# Editing a minibinder against a lipocalin-like protein

The target is a lipocalin-like domain-containing protein from the Bacteroidota/Chlorobiota group.

Target sequence: MIFNLIISLIIITLNEDVEKENLVGNWERVCLENDALGFQISHCNFFGDREMFINEWNYIEMTYKNGERRFYDYSLDGDKLKIFHKYNEEVNTNITIDGDTLIIESKEIYNEMMNRKFEAEYNRVYFVRDN

Starting binder: MTEEVTVTIDGKTTTMEVTQGENEVTFTLSFEGHTLTANKPIDGDDYDSDDIFQSAADVVIEFLKMVKKAKQ

Predicted complex (target, then binder):
């Protein structure tokens, strides 16, 4: 009998502290990835569907393709970025900045259309710095 | 308008076609001789990449259920 079917999901991150000075700025979303149980999906063939402005006063401004803007508070602790959404929903993420690429990873997805949080295996959102 | 979502099942990669029409988005996944087509209604212009991505994941789940049932 085989007993050790423990599915250990390992998030491979660059576990370096992120300096707020490197997080501050303008970012353009370029990729979405998800590792689910039994399959993986990736959608990376879109441009400019989401722009993100992050300031030093713990404020995120998200601009949608249609020009709609949404605003969130955030907190940064090391590589841990917490984003505060409506209805006291907190999305906990781990972030990596690799040059001009910001990678946001979490087991949680917030759907803005439905105003609710979903749990997934692993989600990665890729942003590139917008100069 | 057609976009592509990359799907990997058992280490093998395929492409899901996502066609956005006026009132619906159509998802088509073909893999190892099986095909599933699903239609999702659009409510306005707010069907963005997050909605496509989440719907795509749901389609893969339905596809895998269909394939599992067909092999029994």
């Amino acid at each position: 009998m085989i007993f050790n079917l423990i599915i250990s999901l390992i998030i491979i991150t660059l576990n370096e502290d992120v300096e707020k000075e490197n997080l501050v700025g303008n970012w353009e979303r370029v990729c979405l990835e998800n590792d689910a149980l039994g399959f993986q999906i990736s959608h990376c063939n879109f441009f400019g569907d989401r722009e993100m402005f992050i300031n030093e006063w713990n404020y995120i401004e998200m601009t949608y393709k249609n020009g709609e803007r949404r605003f969130y508070d955030y907190s940064l602790d090391g590589d841990k970025l917490k984003i505060f959404h409506k209805y006291n929903e907190e999305v906990n993420t781990n972030i990596t900045i690799d040059g001009d690429t910001l990678i946001i990873e979490s087991k949680e997805i917030y759907n803005e259309m439905m105003n609710r949080k979903f749990e997934a295996e692993y989600n990665r959102v890729y942003f590139v710095r917008d100069n | 308008m057609t976009e592509e979502v990359t799907v990997t099942i058992d280490g093998k990669t395929t492409t899901m076609e996502v066609t956005q029409g006026e009132n619906e988005v159509t998802f088509t996944l073909s893999f190892e001789g099986h095909t599933l087509t699903a239609n999702k209604p659009i409510d306005g212009d707010d069907y963005d990449s997050d909605d496509i991505f989440q719907s795509a994941a749901d389609v893969v789940i339905e596809f895998l259920k269909m394939v599992k049932k067909a092999k029994q």

All structures and outcomes here are computed rather than measured, with each change judged by how a prediction model rates the interface.

## 1. A57->F + F63->Y

Q: In the binder's first helix, A57 rests against the target's F39, while F63 makes no consistent target contact. What happens when they become phenylalanine and tyrosine?

A: The modelled interface improves, and this variant becomes the parent. F57 reaches the target's N34, A36, F39, I41 and F118, while Y63 stays out of the interface. The ring probably covers a largely nonpolar patch that alanine's methyl group leaves open. That makes F57 the likelier contributor, although the edits are not tested separately.

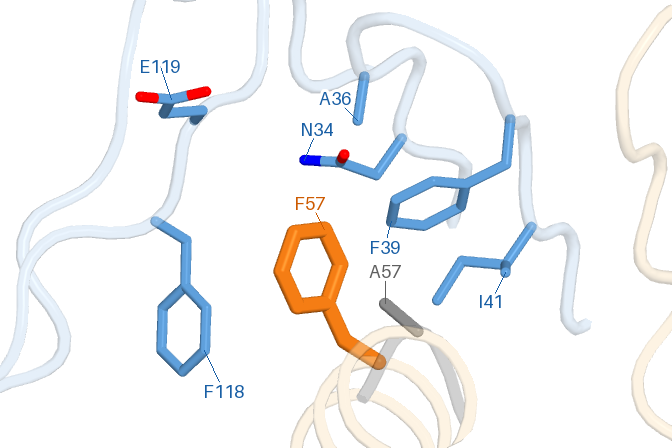
A57->F beside target residues N34, A36, F39, I41, F118 and E119, with the old side chain gray, the new one orange and the target's residues blue. Dashes in these pictures mark polar contacts in a single prediction; the description keeps to bonds found in a majority of the models.

## 2. V7->I + I52->D

Q: The binder's V7, on its first strand, packs against the target's I41, and its helix residue I52 leans on the target's H43. How do isoleucine at 7 and aspartate at 52 fare?

A: They are predicted to diminish binding sharply. The model cannot place the binder reliably, so there are no new contacts to read. Aspartate may put a charge where nonpolar packing is needed, or the larger isoleucine may crowd the strand.

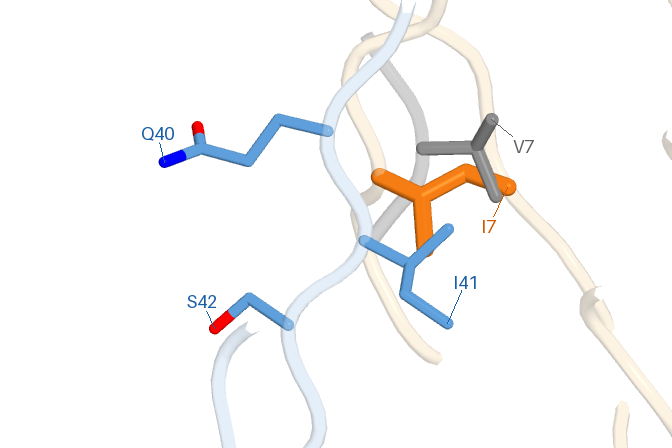
V7->I overlaid on the parent's pose, near target residues Q40, I41 and S42.

## 3. E3->S + F53->K

Q: On the binder's first strand, E3 hydrogen bonds to the target's H43. In the helix, F53 lies across the target's L32, E33, N34, I41 and H43. What do serine and lysine do in their places?

A: The modelled interface deteriorates badly, leaving no dependable pose. A flexible, charged lysine is probably a poor substitute for a broad ring in the middle of the interface. Serine may also be too short to reach H43.

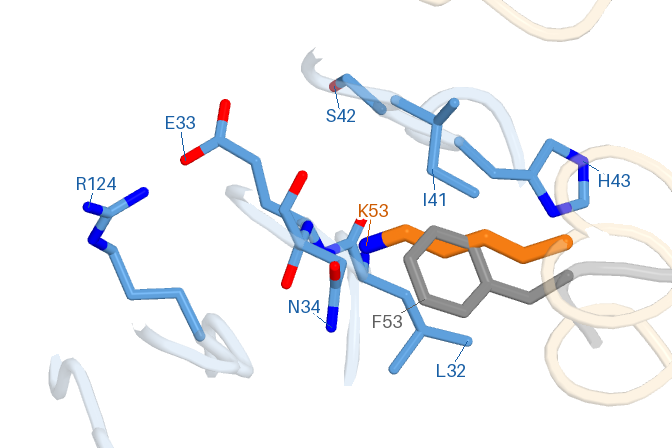
F53->K overlaid on the parent's pose, among target residues L32, E33, N34, I41, S42, H43 and R124.

## 4. T6->V + D10->I

Q: The binder's T6 pairs backbone to backbone with the target's S42, and its loop residue D10 just grazes the target's G38. What if both become hydrophobic?

A: The pair is predicted to be deleterious. V6 keeps the backbone hydrogen bond and I10 still only grazes G38, so the contacts do not explain the decline. One possibility is that these side chains give up favorable interactions with water and gain no packing in return.

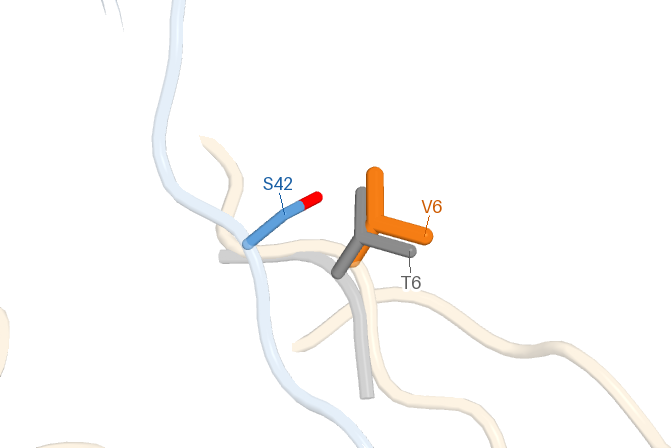
T6->V next to the target's S42.

## 5. I9->Y + I61->M

Q: The binder's strand residue I9 brushes the target's G38 and F39, and its helix residue I61 packs on that same F39. How does the interface respond to tyrosine and methionine here?

A: It deteriorates markedly in the model. Y9 settles against G38 and F39, while M61 contacts the target's L37 instead of F39. The binder's V7 and V60 pick up the target's F39 and I41, respectively, but F57 loses N34 and F39. The new packing seems to come at the cost of dislodging that ring.

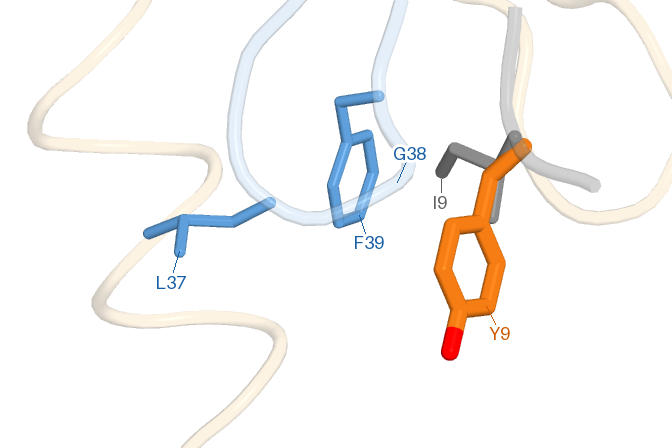
I9->Y alongside target residues L37, G38 and F39.

## 6. I52->L + L64->Y

Q: Both positions are in the binder's helix, where I52 packs on the target's H43 and L64 on its F39. What comes of leucine at 52 and tyrosine at 64?

A: Predicted binding drops steeply. L52 makes only glancing contact with H43, while Y64 stays against F39. Isoleucine branches closer to the backbone than leucine, and that shape may suit H43 better. The bulkier, more polar tyrosine could also be responsible.

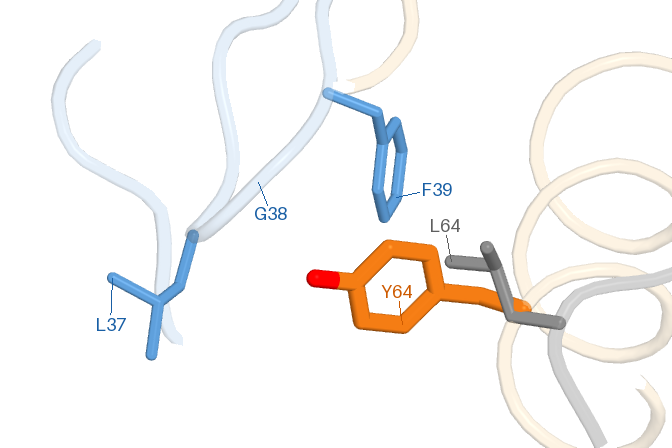
L64->Y near target residues L37, G38 and F39.

## 7. S49->A + D50->E

Q: At the start of the binder's helix, S49 packs on the target's F46, and D50 forms salt bridges with the target's R29 and R50. What follows from removing the serine's hydroxyl and lengthening the acid?

A: The change is predicted to boost binding, and both edits pass into the new parent. A49 packs on the target's F46 and D49, and its backbone hydrogen bonds to the target's H43 and D49. E50 keeps the salt bridges, and the binder's F57 gains the target's I109. Alanine may seat the helix more snugly while glutamate reaches the arginines more comfortably, but their contributions cannot be separated.

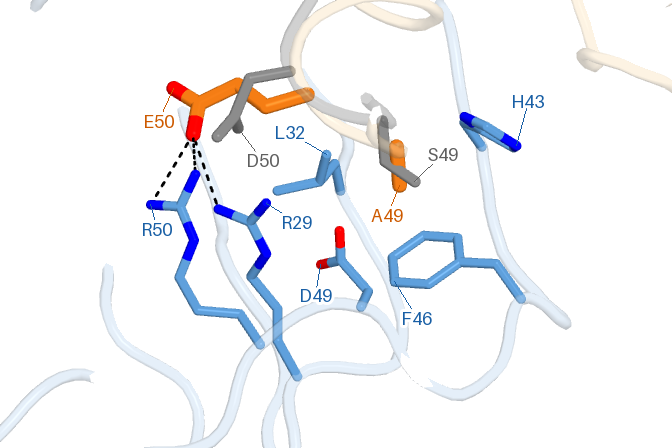
S49->A + D50->E with target residues R29, L32, H43, F46, D49 and R50.

## 8. F53->L + F57->Y

Q: The binder's F53 covers the target's L32, E33, N34, I41, S42 and H43. One helical turn away, F57 meets the target's N34, A36, L37, F39, I41 and I109. How do leucine and tyrosine compare?

A: They are predicted to be strongly deleterious. L53 retains only L32 and I41. Y57 adds hydrogen bonds to the N34 side chain and the N34 and A36 backbone, but loses I109. The binder's A56 gains I41, while V5 loses it and A49 loses its bond to H43. The added hydrogen bonds apparently do not make up for the lost packing.

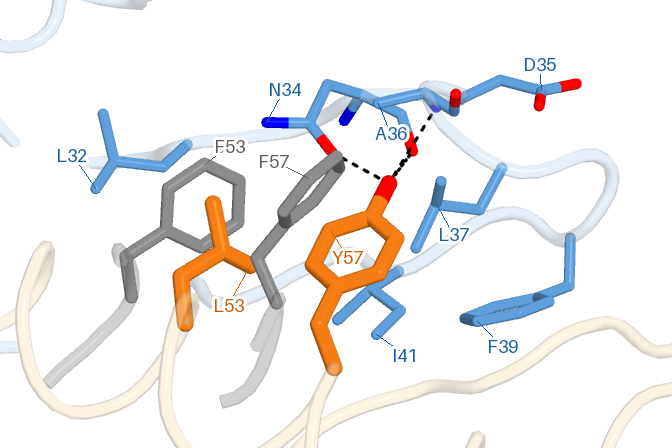
F53->L + F57->Y amid target residues L32, N34, D35, A36, L37, F39 and I41.

## 9. D46->K + Q54->N

Q: The binder's loop residue D46 rests on the target's N66, and its helix residue Q54 skims the target's Y110 and E112. What is the effect of reversing the charge at 46 and shortening the amide at 54?

A: The variant is predicted to be neutral, and the parent stays. K46 only brushes N66, and N54 has no lasting target contact. The binder's D48 gains a salt bridge to the target's R29, while F57 loses I109. These shifts may cancel, or both edited positions may be too peripheral to matter much.

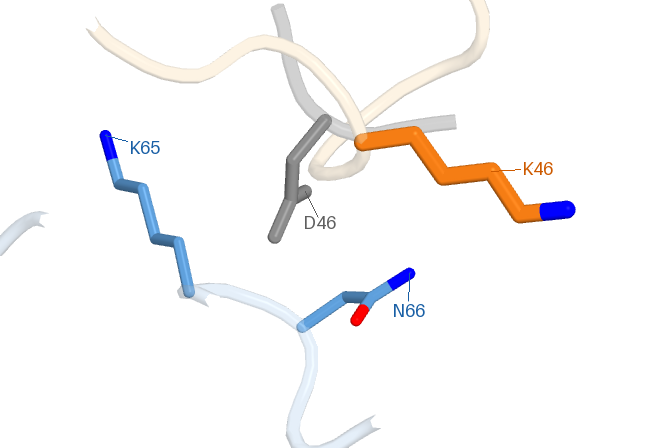
D46->K beside target residues K65 and N66.

## 10. D46->Y + D58->L

Q: The binder's D46 sits against the target's N66, and D58 in the helix hydrogen bonds to the target's N111. What happens when tyrosine and leucine replace these acids?

A: The modelled interface deteriorates severely, with no trustworthy placement of the binder. Leucine's side chain cannot hydrogen bond to N111, which is a plausible cause. Position 46 tolerates lysine in variant 9, though that does not mean it has room for a ring.

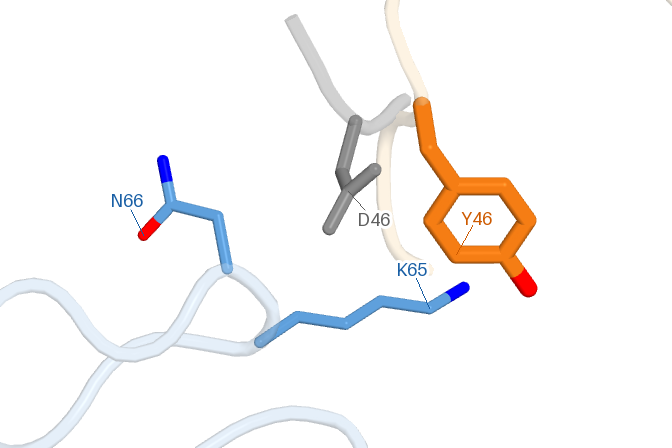
D46->Y overlaid on the parent's pose, near target residues K65 and N66.

## 11. E50->D + L64->H

Q: The binder's E50 pairs with the target's R29 and R50, and L64 packs on the target's F39. How does a return to aspartate fare alongside histidine at 64?

A: This combination is predicted to diminish binding greatly. D50 keeps the salt bridges and H64 still meets F39. The binder's V60 gains the target's I41, but on the strand V5 stops packing on I41 and T8 on Q40. The shorter acid may shift the binder, or histidine may be too polar a partner for F39.

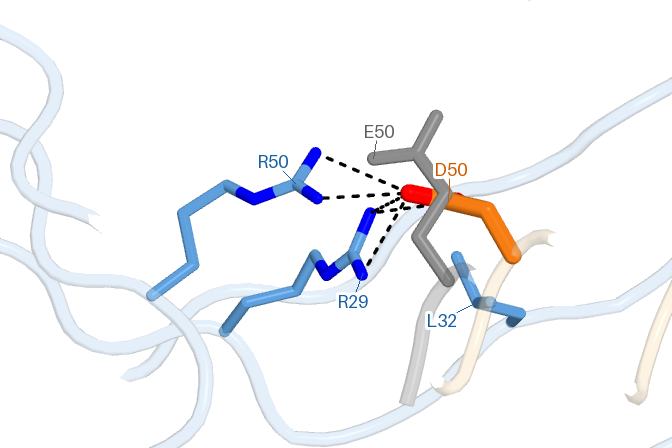
E50->D with target residues R29, L32 and R50.

## 12. D48->L + F57->S

Q: The binder's loop residue D48 forms a salt bridge with the target's R50, but also lies near the like-charged target D49. F57 fills the patch around the target's F39 and I41. What do leucine at 48 and serine at 57 bring?

A: Predicted binding falls a long way. L48 has no stable target contact, and S57 hardly reaches F39 and I41. The binder's E3 and A49 lose their bonds to H43, T8 stops packing on Q40, and E50 now lies near the target's D49. Emptying the patch and removing a salt bridge probably outweigh any relief from repulsion at 48.

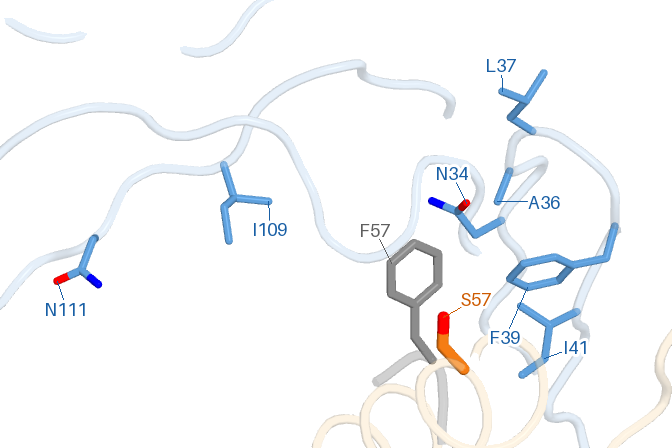
F57->S facing target residues N34, A36, L37, F39, I41, I109 and N111.

## 13. F53->L + V60->T

Q: The binder's F53 spans the target strands carrying L32 and I41, while V60 packs on the target's F39. How does leucine at 53 do with threonine at 60?

A: The modelled interface deteriorates, though less than in variant 8. L53 again holds only L32 and I41, while T60, close to valine in shape, stays on F39. The binder's V5, A49 and F57 lose packing on the target's I41, D49 and I109, respectively. Leucine's smaller footprint is the likelier cause, though threonine's hydroxyl may add a cost.

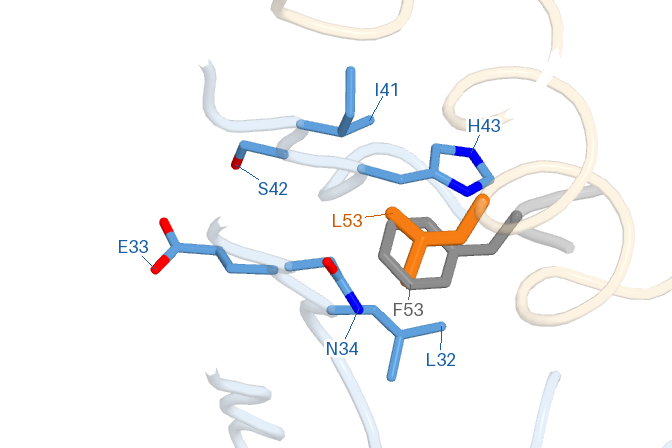
F53->L against target residues L32, E33, N34, I41, S42 and H43.

## 14. A49->F + E50->L

Q: The binder's A49 nestles against the target's F46 and D49, next to the salt bridges from E50 to the target's R29 and R50. What if both become large and nonpolar?

A: The edits are predicted to be highly deleterious, and the model finds no convincing binding pose. Phenylalanine may not fit where the helix backbone comes so close to the target, and leucine offers the arginines no opposing charge.

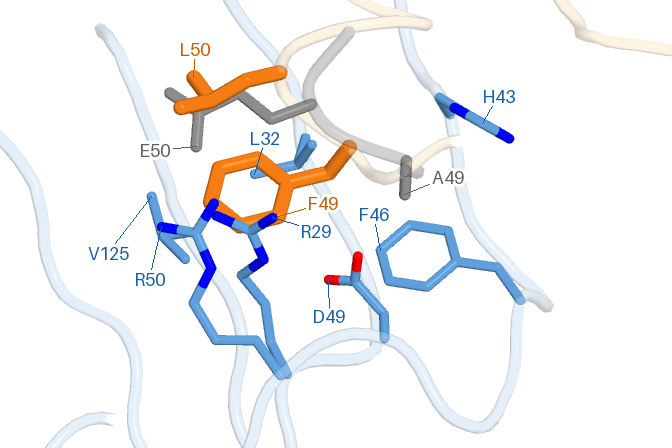
A49->F + E50->L overlaid on the parent's pose, with target residues R29, L32, H43, F46, D49, R50 and V125.

## 15. D46->S + F53->L

Q: The binder's D46 touches the target's N66, and F53 covers the target surface from L32 across to H43. What results when leucine at 53 is paired with serine at 46?

A: A large loss of binding is predicted. S46 leaves N66, and L53 keeps L32, N34 and I41 but misses E33, S42 and H43. The binder's D10 gains a backbone bond to the target's G38, and A56 and V60 meet I41, while A49 loses its bond to H43 and T8 its packing on Q40. Every variant containing L53 falls behind its parent, which suggests the ring matters, although this edit is never made alone.

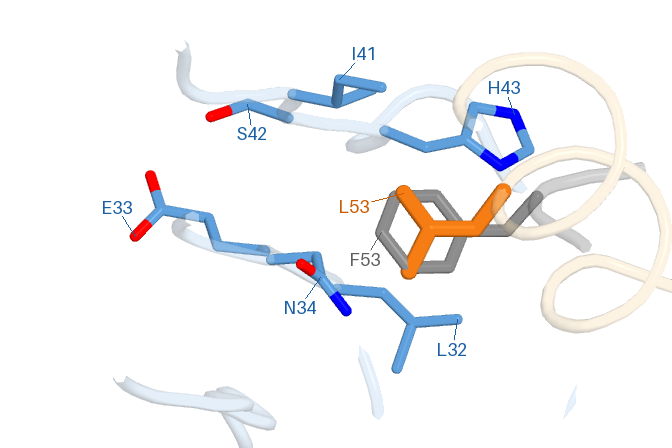
F53->L and the surrounding target residues L32, E33, N34, I41, S42 and H43.

## 16. A49->D + F53->A

Q: The binder's A49 sits against the target's F46 and D49, and F53 packs broadly around the target's L32, I41 and H43. How do aspartate at 49 and alanine at 53 fare?

A: The modelled interface deteriorates drastically, and the binder's position becomes uncertain. The new aspartate would probably be repelled by the target's D49, while alanine would leave a hollow where the ring sits. Either could be enough.

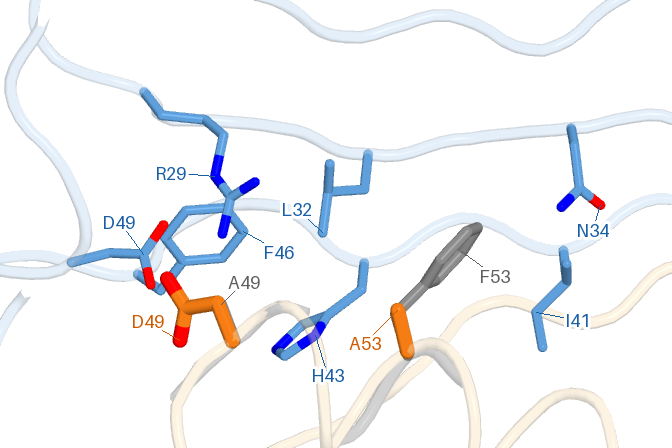
A49->D + F53->A overlaid on the parent's pose, among target residues R29, L32, N34, I41, H43, F46 and D49.

## 17. T6->L + V7->L

Q: On the binder's first strand, T6 shares a backbone hydrogen bond with the target's S42, and V7 lightly touches the target's Q40 and I41. What does leucine at both positions do?

A: It is predicted to diminish binding heavily, and no reliable pose emerges. Threonine and valine favor strands more than leucine does, so the pairing may loosen. Strand preference cannot be the whole story, since variants with the strand-friendly V6 or I7 also decline, each alongside another edit.

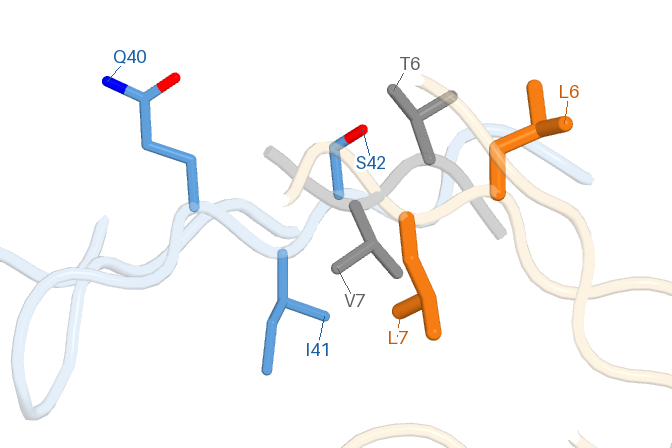
T6->L + V7->L near target residues Q40, I41 and S42.

## What this target wants from a binder

The best design is variant 7, which carries S49->A + D50->E + A57->F + F63->Y. Its interface is modelled with confidence, and it is predicted to bind far better than the starting design.

Final binder: MTEEVTVTIDGKTTTMEVTQGENEVTFTLSFEGHTLTANKPIDGDDYDAEDIFQSAFDVVIEYLKMVKKAKQ

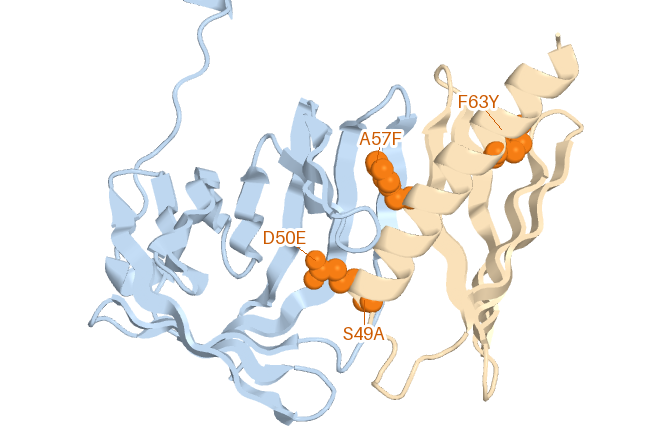
The final complex, with the target pale blue, the binder pale orange and side chains that differ from the start shown as orange spheres.

Because the edits come in pairs, preferences at single positions are inferences. The predictions favor phenylalanine at binder positions 53 and 57, the first spanning the target's L32, I41 and H43 and the second filling the patch around A36, F39 and I41. The binder's nonpolar V60, I61 and L64 gather around the target's F39, and I52 rests on its H43.

At the start of the helix, the predictions favor a small alanine at 49 and a glutamate at 50 facing the target's R29 and R50. The binder's D48 also pairs with R50, and D58 hydrogen bonds to the target's N111. Alongside the helix, the binder's T6 and T8 pair through their backbones with the target's S42 and Q40, while V5 packs on I41 and H43, and E3 bonds to H43.

The predictions argue against shrinking either ring or making it polar, putting bulk or negative charge at 49, replacing the interface acids with hydrophobic residues, and crowding the strand or the area around the target's F39. Added contacts do not appear to help when the central packing is lost along the way.